The target is a KH domain of human far upstream element-binding protein 1, a protein that recognizes single-stranded nucleic acids.

Target sequence: NAVQEIMIPASKAGLVIGKGGETIKQLQERAGVKMVMIQDGPQNTGADKPLRITGDPYKVQQAKEMV

The binder is a nanobody (VHH) with this starting sequence: QVQLVESGGGLVQPGGSLRLSCAASGFESEGLDIDAMGWFRQAPGQGLEAVAAIRVSGGSTYYADSVKGRFTISRDNSKNTLYLQMNSLRAEDTAVYYCAAGFIIDDYGELYADYWGQGTLVTVSS

The predicted pose of the binder on its target:
Amino acid sequence: NAVQEIMIPASKAGLVIGKGGETIKQLQERAGVKMVMIQDGPQNTGADKPLRITGDPYKVQQAKEMV
Amino acid sequence: QVQLVESGGGLVQPGGSLRLSCAASGFESEGLDIDAMGWFRQAPGQGLEAVAAIRVSGGSTYYADSVKGRFTISRDNSKNTLYLQMNSLRAEDTAVYYCAAGFIIDDYGELYADYWGQGTLVTVSS
């Protein structure tokens, strides 16, 4: 598997996650990859957030384009 | 204002037990859309680690492999309180423990949290 991280602007993070987590669930299923939004804990929610994408190298590249 | 307030941390010997509590307030406002609560921890010099999560509806629970069989997450819906029962504690469980609330985003119980507490320190030392 490949593991890649892309930086998601804080203003876009909500769109990637979606209402009730619906969008990121669908993205993972459609691309066939695992996605984890890396969290800062209590310190700050305004910074860009790394989205870690894991899976087959081709699928990971396609997933990056879908986001 | 949404608040999550942890309590119950402290110093305990290896093999001992502690119960953490998290009092939640302000979530009843109409704009808050969460489906799960959970616990994260951060040991000195380490990154943030997910410990356990529980769905608000239905009560499904999820645990990190490192704590399975030793920790139990639970929630008292009537009191708006989240608990973490920690048994058979080990030195590597030493950390600041954070209560969090948000959404479970996969089949493995990954909690994406919109709300965080300030943390409670648990020290496991002889």

The target site combines helical residues, including Ala13, Gly14 and Ile17, with strand residues Met37, Lys49 and Pro50. Loops contribute Gly18 to Gly21 and most of Ile38 to Gly46.

All structures and changes in binding here come from computation, not experiment. Numbering is sequential along each chain and follows no antibody scheme. Each round makes substitutions in the parent, the best nanobody so far.

## Round 1

Problem: The starting design has no reliable pose, so its contacts are unknown. What happens when Phe103Ser replaces an aromatic ring in CDR3 with a small polar group?

Solution: Predicted binding is about the same, and the parent stays. The ring appears dispensable in this background.

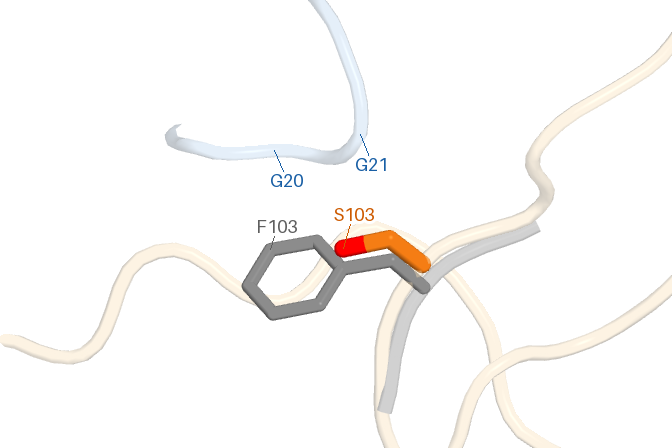
Phe103Ser is shown with the old side chain in gray, the new one in orange, and target Gly20 and Gly21 in blue. These views use one predicted model apiece and draw its polar contacts as dashes; a bond that most other predictions lack is treated as absent in the text.

## Round 2

Problem: Tyr112Ile exchanges a CDR3 tyrosine, its partners unknown, for a branched hydrocarbon. How does the design fare?

Solution: It ranks worse and is dropped. Its pose is also uncertain, but hydrophobicity alone seems unable to replace tyrosine's ring and hydroxyl.

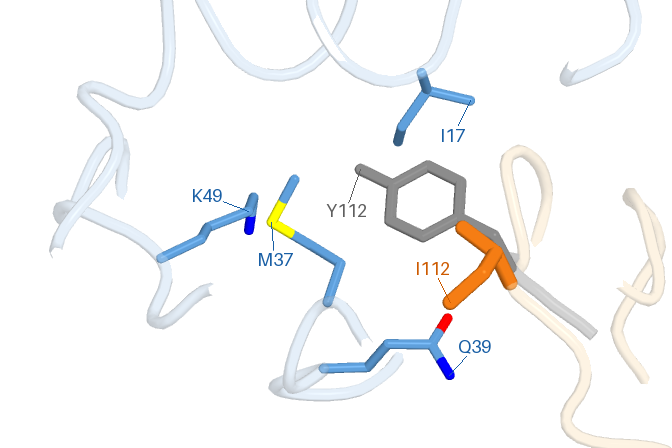
Tyr112Ile appears with target Ile17, Met37, Gln39 and Lys49.

## Round 3

Problem: Phe103Asn, Leu111Ser and Ala113Thr make three nonpolar CDR3 positions polar, none with established contacts. Which way does predicted binding move?

Solution: Predicted binding is weaker, so the parent stays. Lost hydrophobic surface is a possible cause, though no single substitution can be blamed.

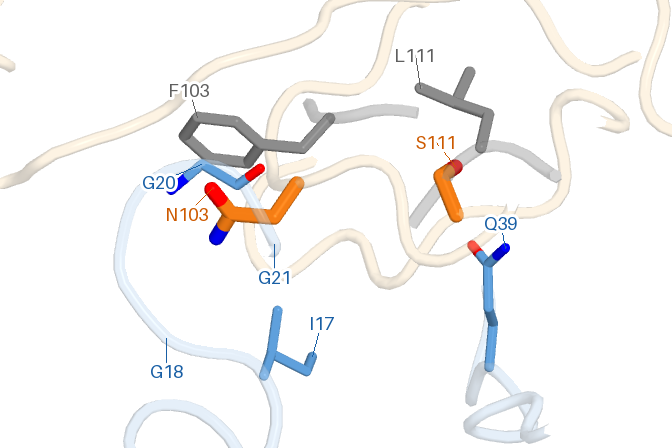
Phe103Asn and Leu111Ser are drawn with target Ile17, Gly18, Gly20, Gly21 and Gln39.

## Round 4

Problem: Phe103Glu puts a negative charge in place of the same CDR3 phenylalanine. Does it behave like serine?

Solution: There is a slight predicted loss, and glutamate is not kept. No dependable pose emerges, but since serine is tolerated, the cost may come from glutamate's charge or length.

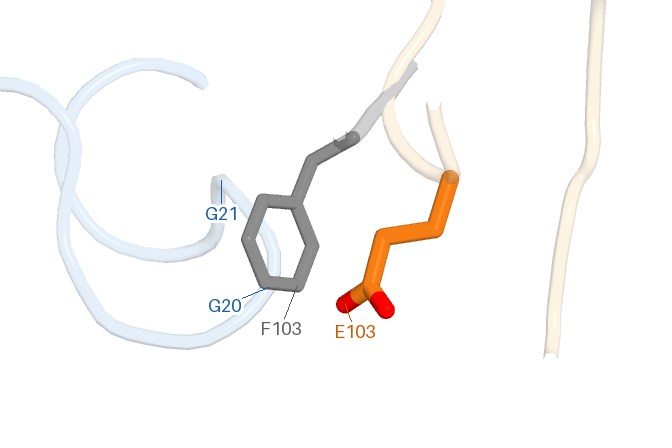
Phe103Glu is shown with target Gly20 and Gly21.

## Round 5

Problem: Phe103Asp, Ile105Val and Tyr112Asp swap two rings for acids and shorten an aliphatic side chain, in a CDR3 whose placement is unknown. What follows?

Solution: The design ranks worse and is set aside, still without a clear pose. This fits the earlier single substitutions at binder positions 103 and 112, although the three effects cannot be separated.

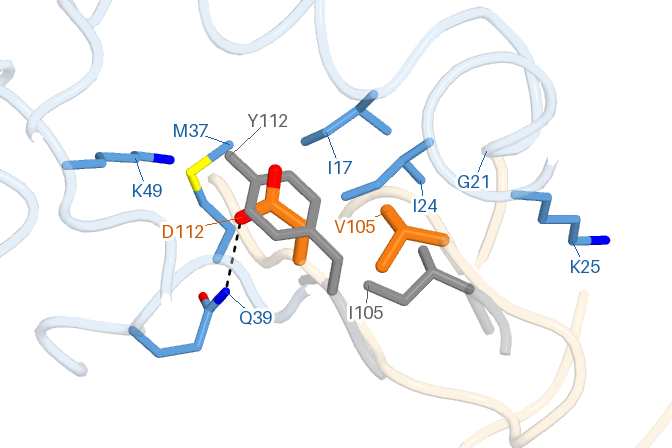
Tyr112Asp and Ile105Val appear with target residues including Ile17, Ile24, Met37 and Gln39.

## Round 6

Problem: Tyr112Lys replaces the CDR3 tyrosine with a flexible, positively charged side chain. How does it compare with the parent?

Solution: The result is a predicted loss, so tyrosine stays. There are no trustworthy contacts to consult, but lysine, like isoleucine, lacks a flat ring that this position may need.

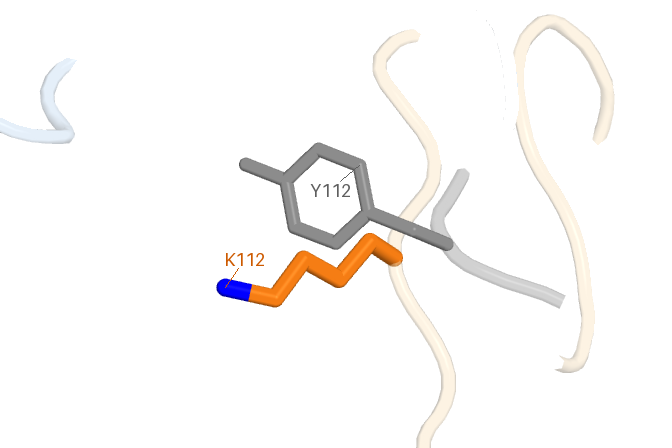
Tyr112Lys is shown with the old binder laid onto the new pose and no target residue near enough to draw.

## Round 7

Problem: Asp106Trp adds a large ring to CDR3, while Leu111Gln makes another position polar. Neither original residue has known partners, so what is the net effect?

Solution: The ranking is essentially unchanged, and neither is kept. The pose remains unresolved; both substitutions may matter little, or they may cancel.

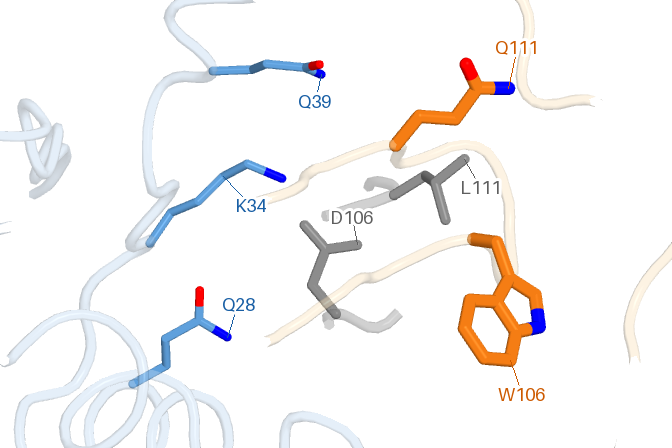
Leu111Gln and Asp106Trp are drawn with target Gln28, Lys34 and Gln39.

## Round 8

Problem: Tyr112Glu places an acid at the CDR3 tyrosine's position, with nothing else changed. What does that do?

Solution: Predicted binding weakens, the pose stays uncertain, and the parent is retained. Aliphatic, positive and negative replacements all rank below tyrosine, which suggests that its particular shape or hydrogen bonding matters.

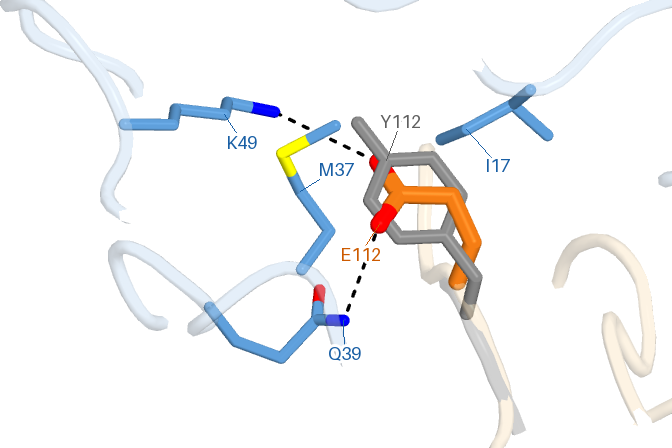
Tyr112Glu appears with target Ile17, Met37, Gln39 and Lys49.

## Round 9

Problem: Phe103Leu and Ile104Phe effectively move a ring one step along CDR3, between residues with undetermined contacts. How does the pair rank?

Solution: It ranks worse and is discarded. Both positions remain hydrophobic, so shape may be responsible, though no reliable pose supports that inference.

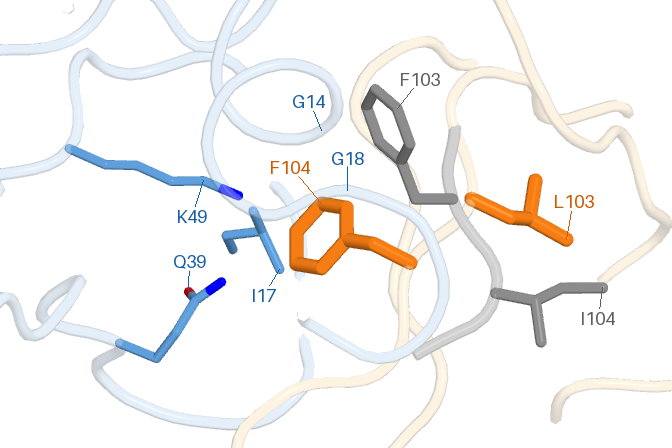
Ile104Phe and Phe103Leu are shown with target Gly14, Ile17, Gly18, Gln39 and Lys49, with the old binder laid onto the new pose.

## Round 10

Problem: Ile105Tyr introduces a ring and hydroxyl, and Asp114Leu trades a charge for a hydrophobic side chain. With no contacts known for either old CDR3 residue, what do you expect?

Solution: The pair brings a predicted gain and becomes the parent. A pose is now defined, in which binder Tyr105 rests against target Ile24 and binder Leu114 has no persistent partner. Either the new packing or the removal of the acid could contribute.

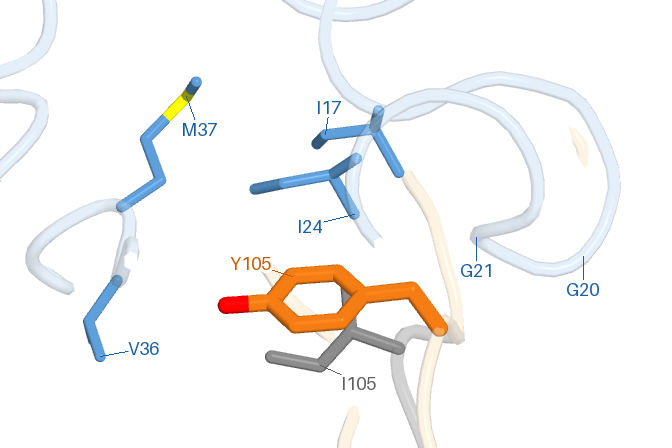
Ile105Tyr appears with target Ile17, Gly20, Gly21, Ile24, Val36 and Met37, with the old binder overlaid on the new pose.

## Round 11

Problem: Arg55Asp reverses a CDR2 charge, alongside Tyr105Thr and Leu114His in CDR3. Of the old residues, only Tyr105 touches the target steadily, at Ile24. What is the outcome?

Solution: The predicted loss is large, and the parent stays. The variant no longer has a reliable pose. Removing hydrophobic surface from two CDR3 positions may be the cause, but this round isolates none of the three substitutions.

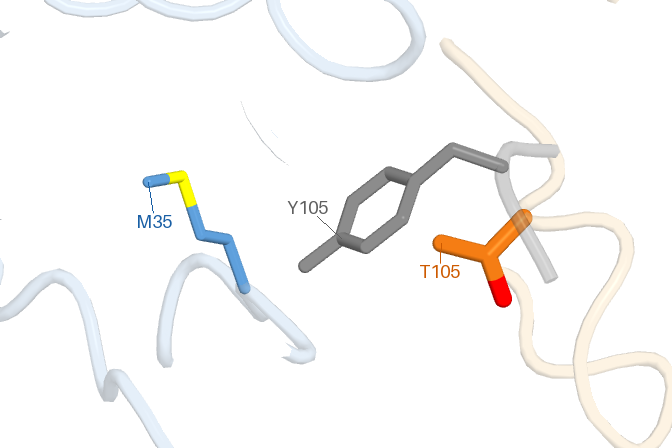
Tyr105Thr is drawn with target Met35, with the old binder laid onto the new pose.

## Round 12

Problem: Leu32Ile in CDR1, Arg55Asp in CDR2 and Tyr108Gly in CDR3 all replace residues without lasting target contacts. How does predicted binding respond?

Solution: Predicted binding is stronger, and all three are carried forward. The new residues also lack steady contacts, but others gain them. Binder Ile104 forms a backbone-to-backbone hydrogen bond with target Gly21, while binder Tyr105 hydrogen bonds to the backbone of target Met35 and lies against Met37. Glycine's flexibility might help CDR3 settle, although the credit belongs to the set.

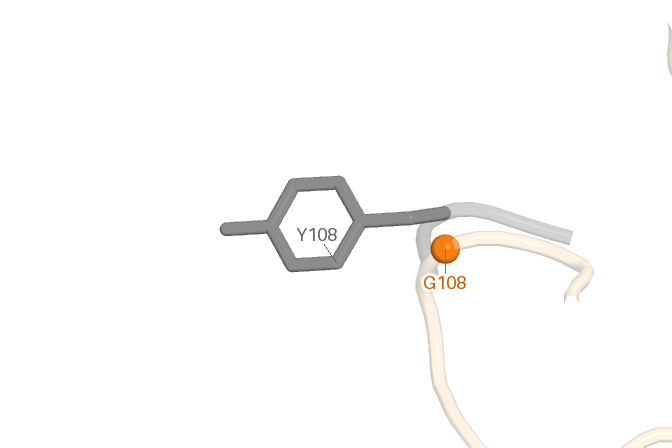
Tyr108Gly is shown with no target residue close enough to draw.

## Round 13

Problem: Glu30Val replaces a CDR1 acid, which has no regular target partner, with a small hydrophobic residue. Does the ranking move?

Solution: It stays about level, and the parent is retained. Val30 finds no steady partner either. Elsewhere, binder Ile32 meets target Ser11, binder Tyr105 meets target Ile17, and the backbones of binder Asp106 and target Gly20 form a hydrogen bond. The three contacts gained in round 12 disappear, so the exchanges may roughly balance.

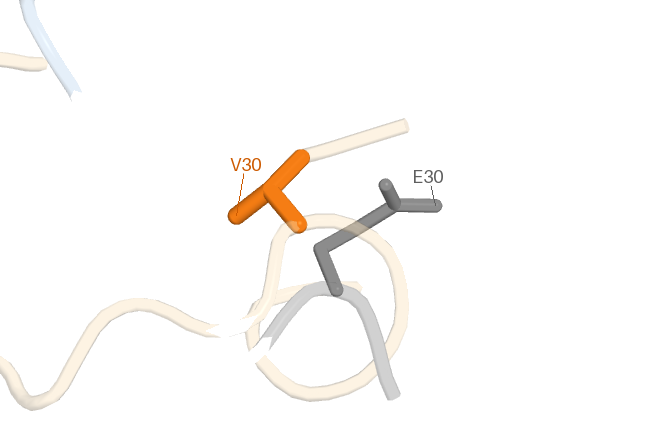
Glu30Val appears with no target residue within drawing range.

## Round 14

Problem: Glu30Ser in CDR1 accompanies Leu114His in CDR3. Binder Glu30 has no stable contact, but in this parent Leu114 packs against target Ala13 and Lys49, and its backbone hydrogen bonds to Lys49 and the backbone of Gly46. What happens?

Solution: The design ranks worse and is dropped. Neither new residue holds a contact, and the pose shifts. Binder Leu48 moves from target Pro42 to Gln39 and Asp40, while binder Phe103 leaves target Gly14 and Ile17 for Gly20. The more polar histidine plausibly fits poorly against alanine and lysine's hydrocarbon stem. It also features in round 11's predicted loss, but is never tested alone.

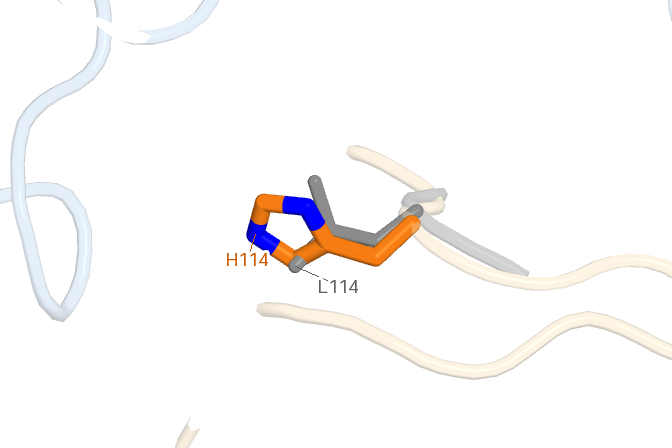
Leu114His is shown with the old binder overlaid on the new pose and no target residue near enough to draw.

## Round 15

Problem: Tyr105Thr is now made alone. This CDR3 tyrosine lies against target Ile24, Val36 and Met37 and hydrogen bonds to the backbones of Met35 and Met37. How does a smaller side chain compare?

Solution: It gives a predicted gain and is kept. Thr105 packs only against target Ile17, so the contacts do not readily explain the result. A compact residue may let the rest of this loop sit better. Round 11's large predicted loss therefore probably reflects Leu114His or the different background.

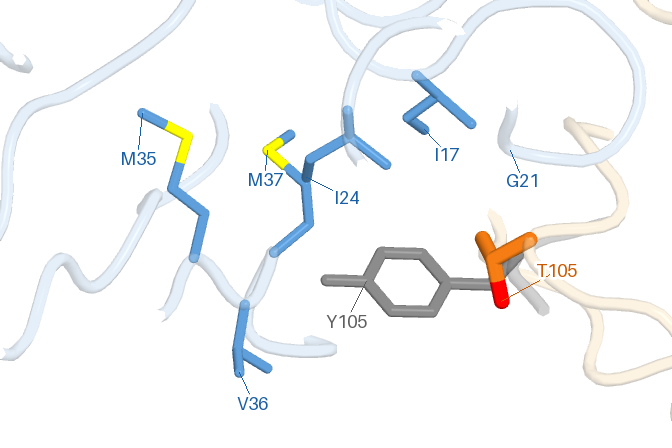
Tyr105Thr is drawn with target Ile17, Gly21, Ile24, Met35, Val36 and Met37.

## What the target wants

The best design overall comes from round 15: QVQLVESGGGLVQPGGSLRLSCAASGFESEGIDIDAMGWFRQAPGQGLEAVAAIDVSGGSTYYADSVKGRFTISRDNSKNTLYLQMNSLRAEDTAVYYCAAGFITDDGGELYALYWGQGTLVTVSS

It carries Leu32Ile, Arg55Asp, Ile105Thr, Tyr108Gly and Asp114Leu and ranks far better than the start. Its interface is predicted with moderate confidence.

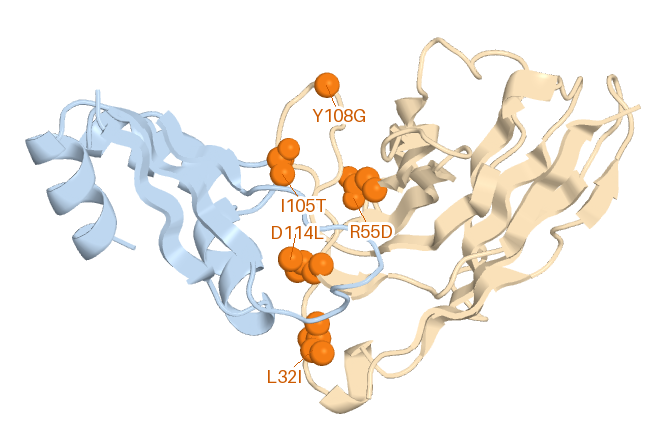
The final complex shows the target in pale blue and the binder in pale orange, with side chains that differ from the start as orange spheres.

CDR3 carries much of the modelled interface. Binder Tyr112 packs against target Ile17, Met37, Ile38, Gln39 and Lys49 and hydrogen bonds to the Ile38 backbone, a role suited to a ring bearing a hydroxyl. Binder Phe103 and Thr105 also cover target Ile17, and binder Leu114 sits against target Ala13 and Lys49. The backbones of binder Leu111 and Ala113 hydrogen bond to target Gln39, while binder Tyr115 meets target Gly46. From the framework, Leu48, Tyr98 and Trp116 gather around target Pro42, though no round tests them.

The predictions favor a binder with tyrosine at 112 and, less certainly, a hydrophobic leucine at 114. At 105 they favor compact threonine over tyrosine once Ile32, Asp55 and Gly108 are present. Position 103 tolerates serine in the starting design, although its ring takes part in the final interface. They disfavor aliphatic or charged replacements at 112, combinations containing histidine at 114 and, slightly, glutamate at 103.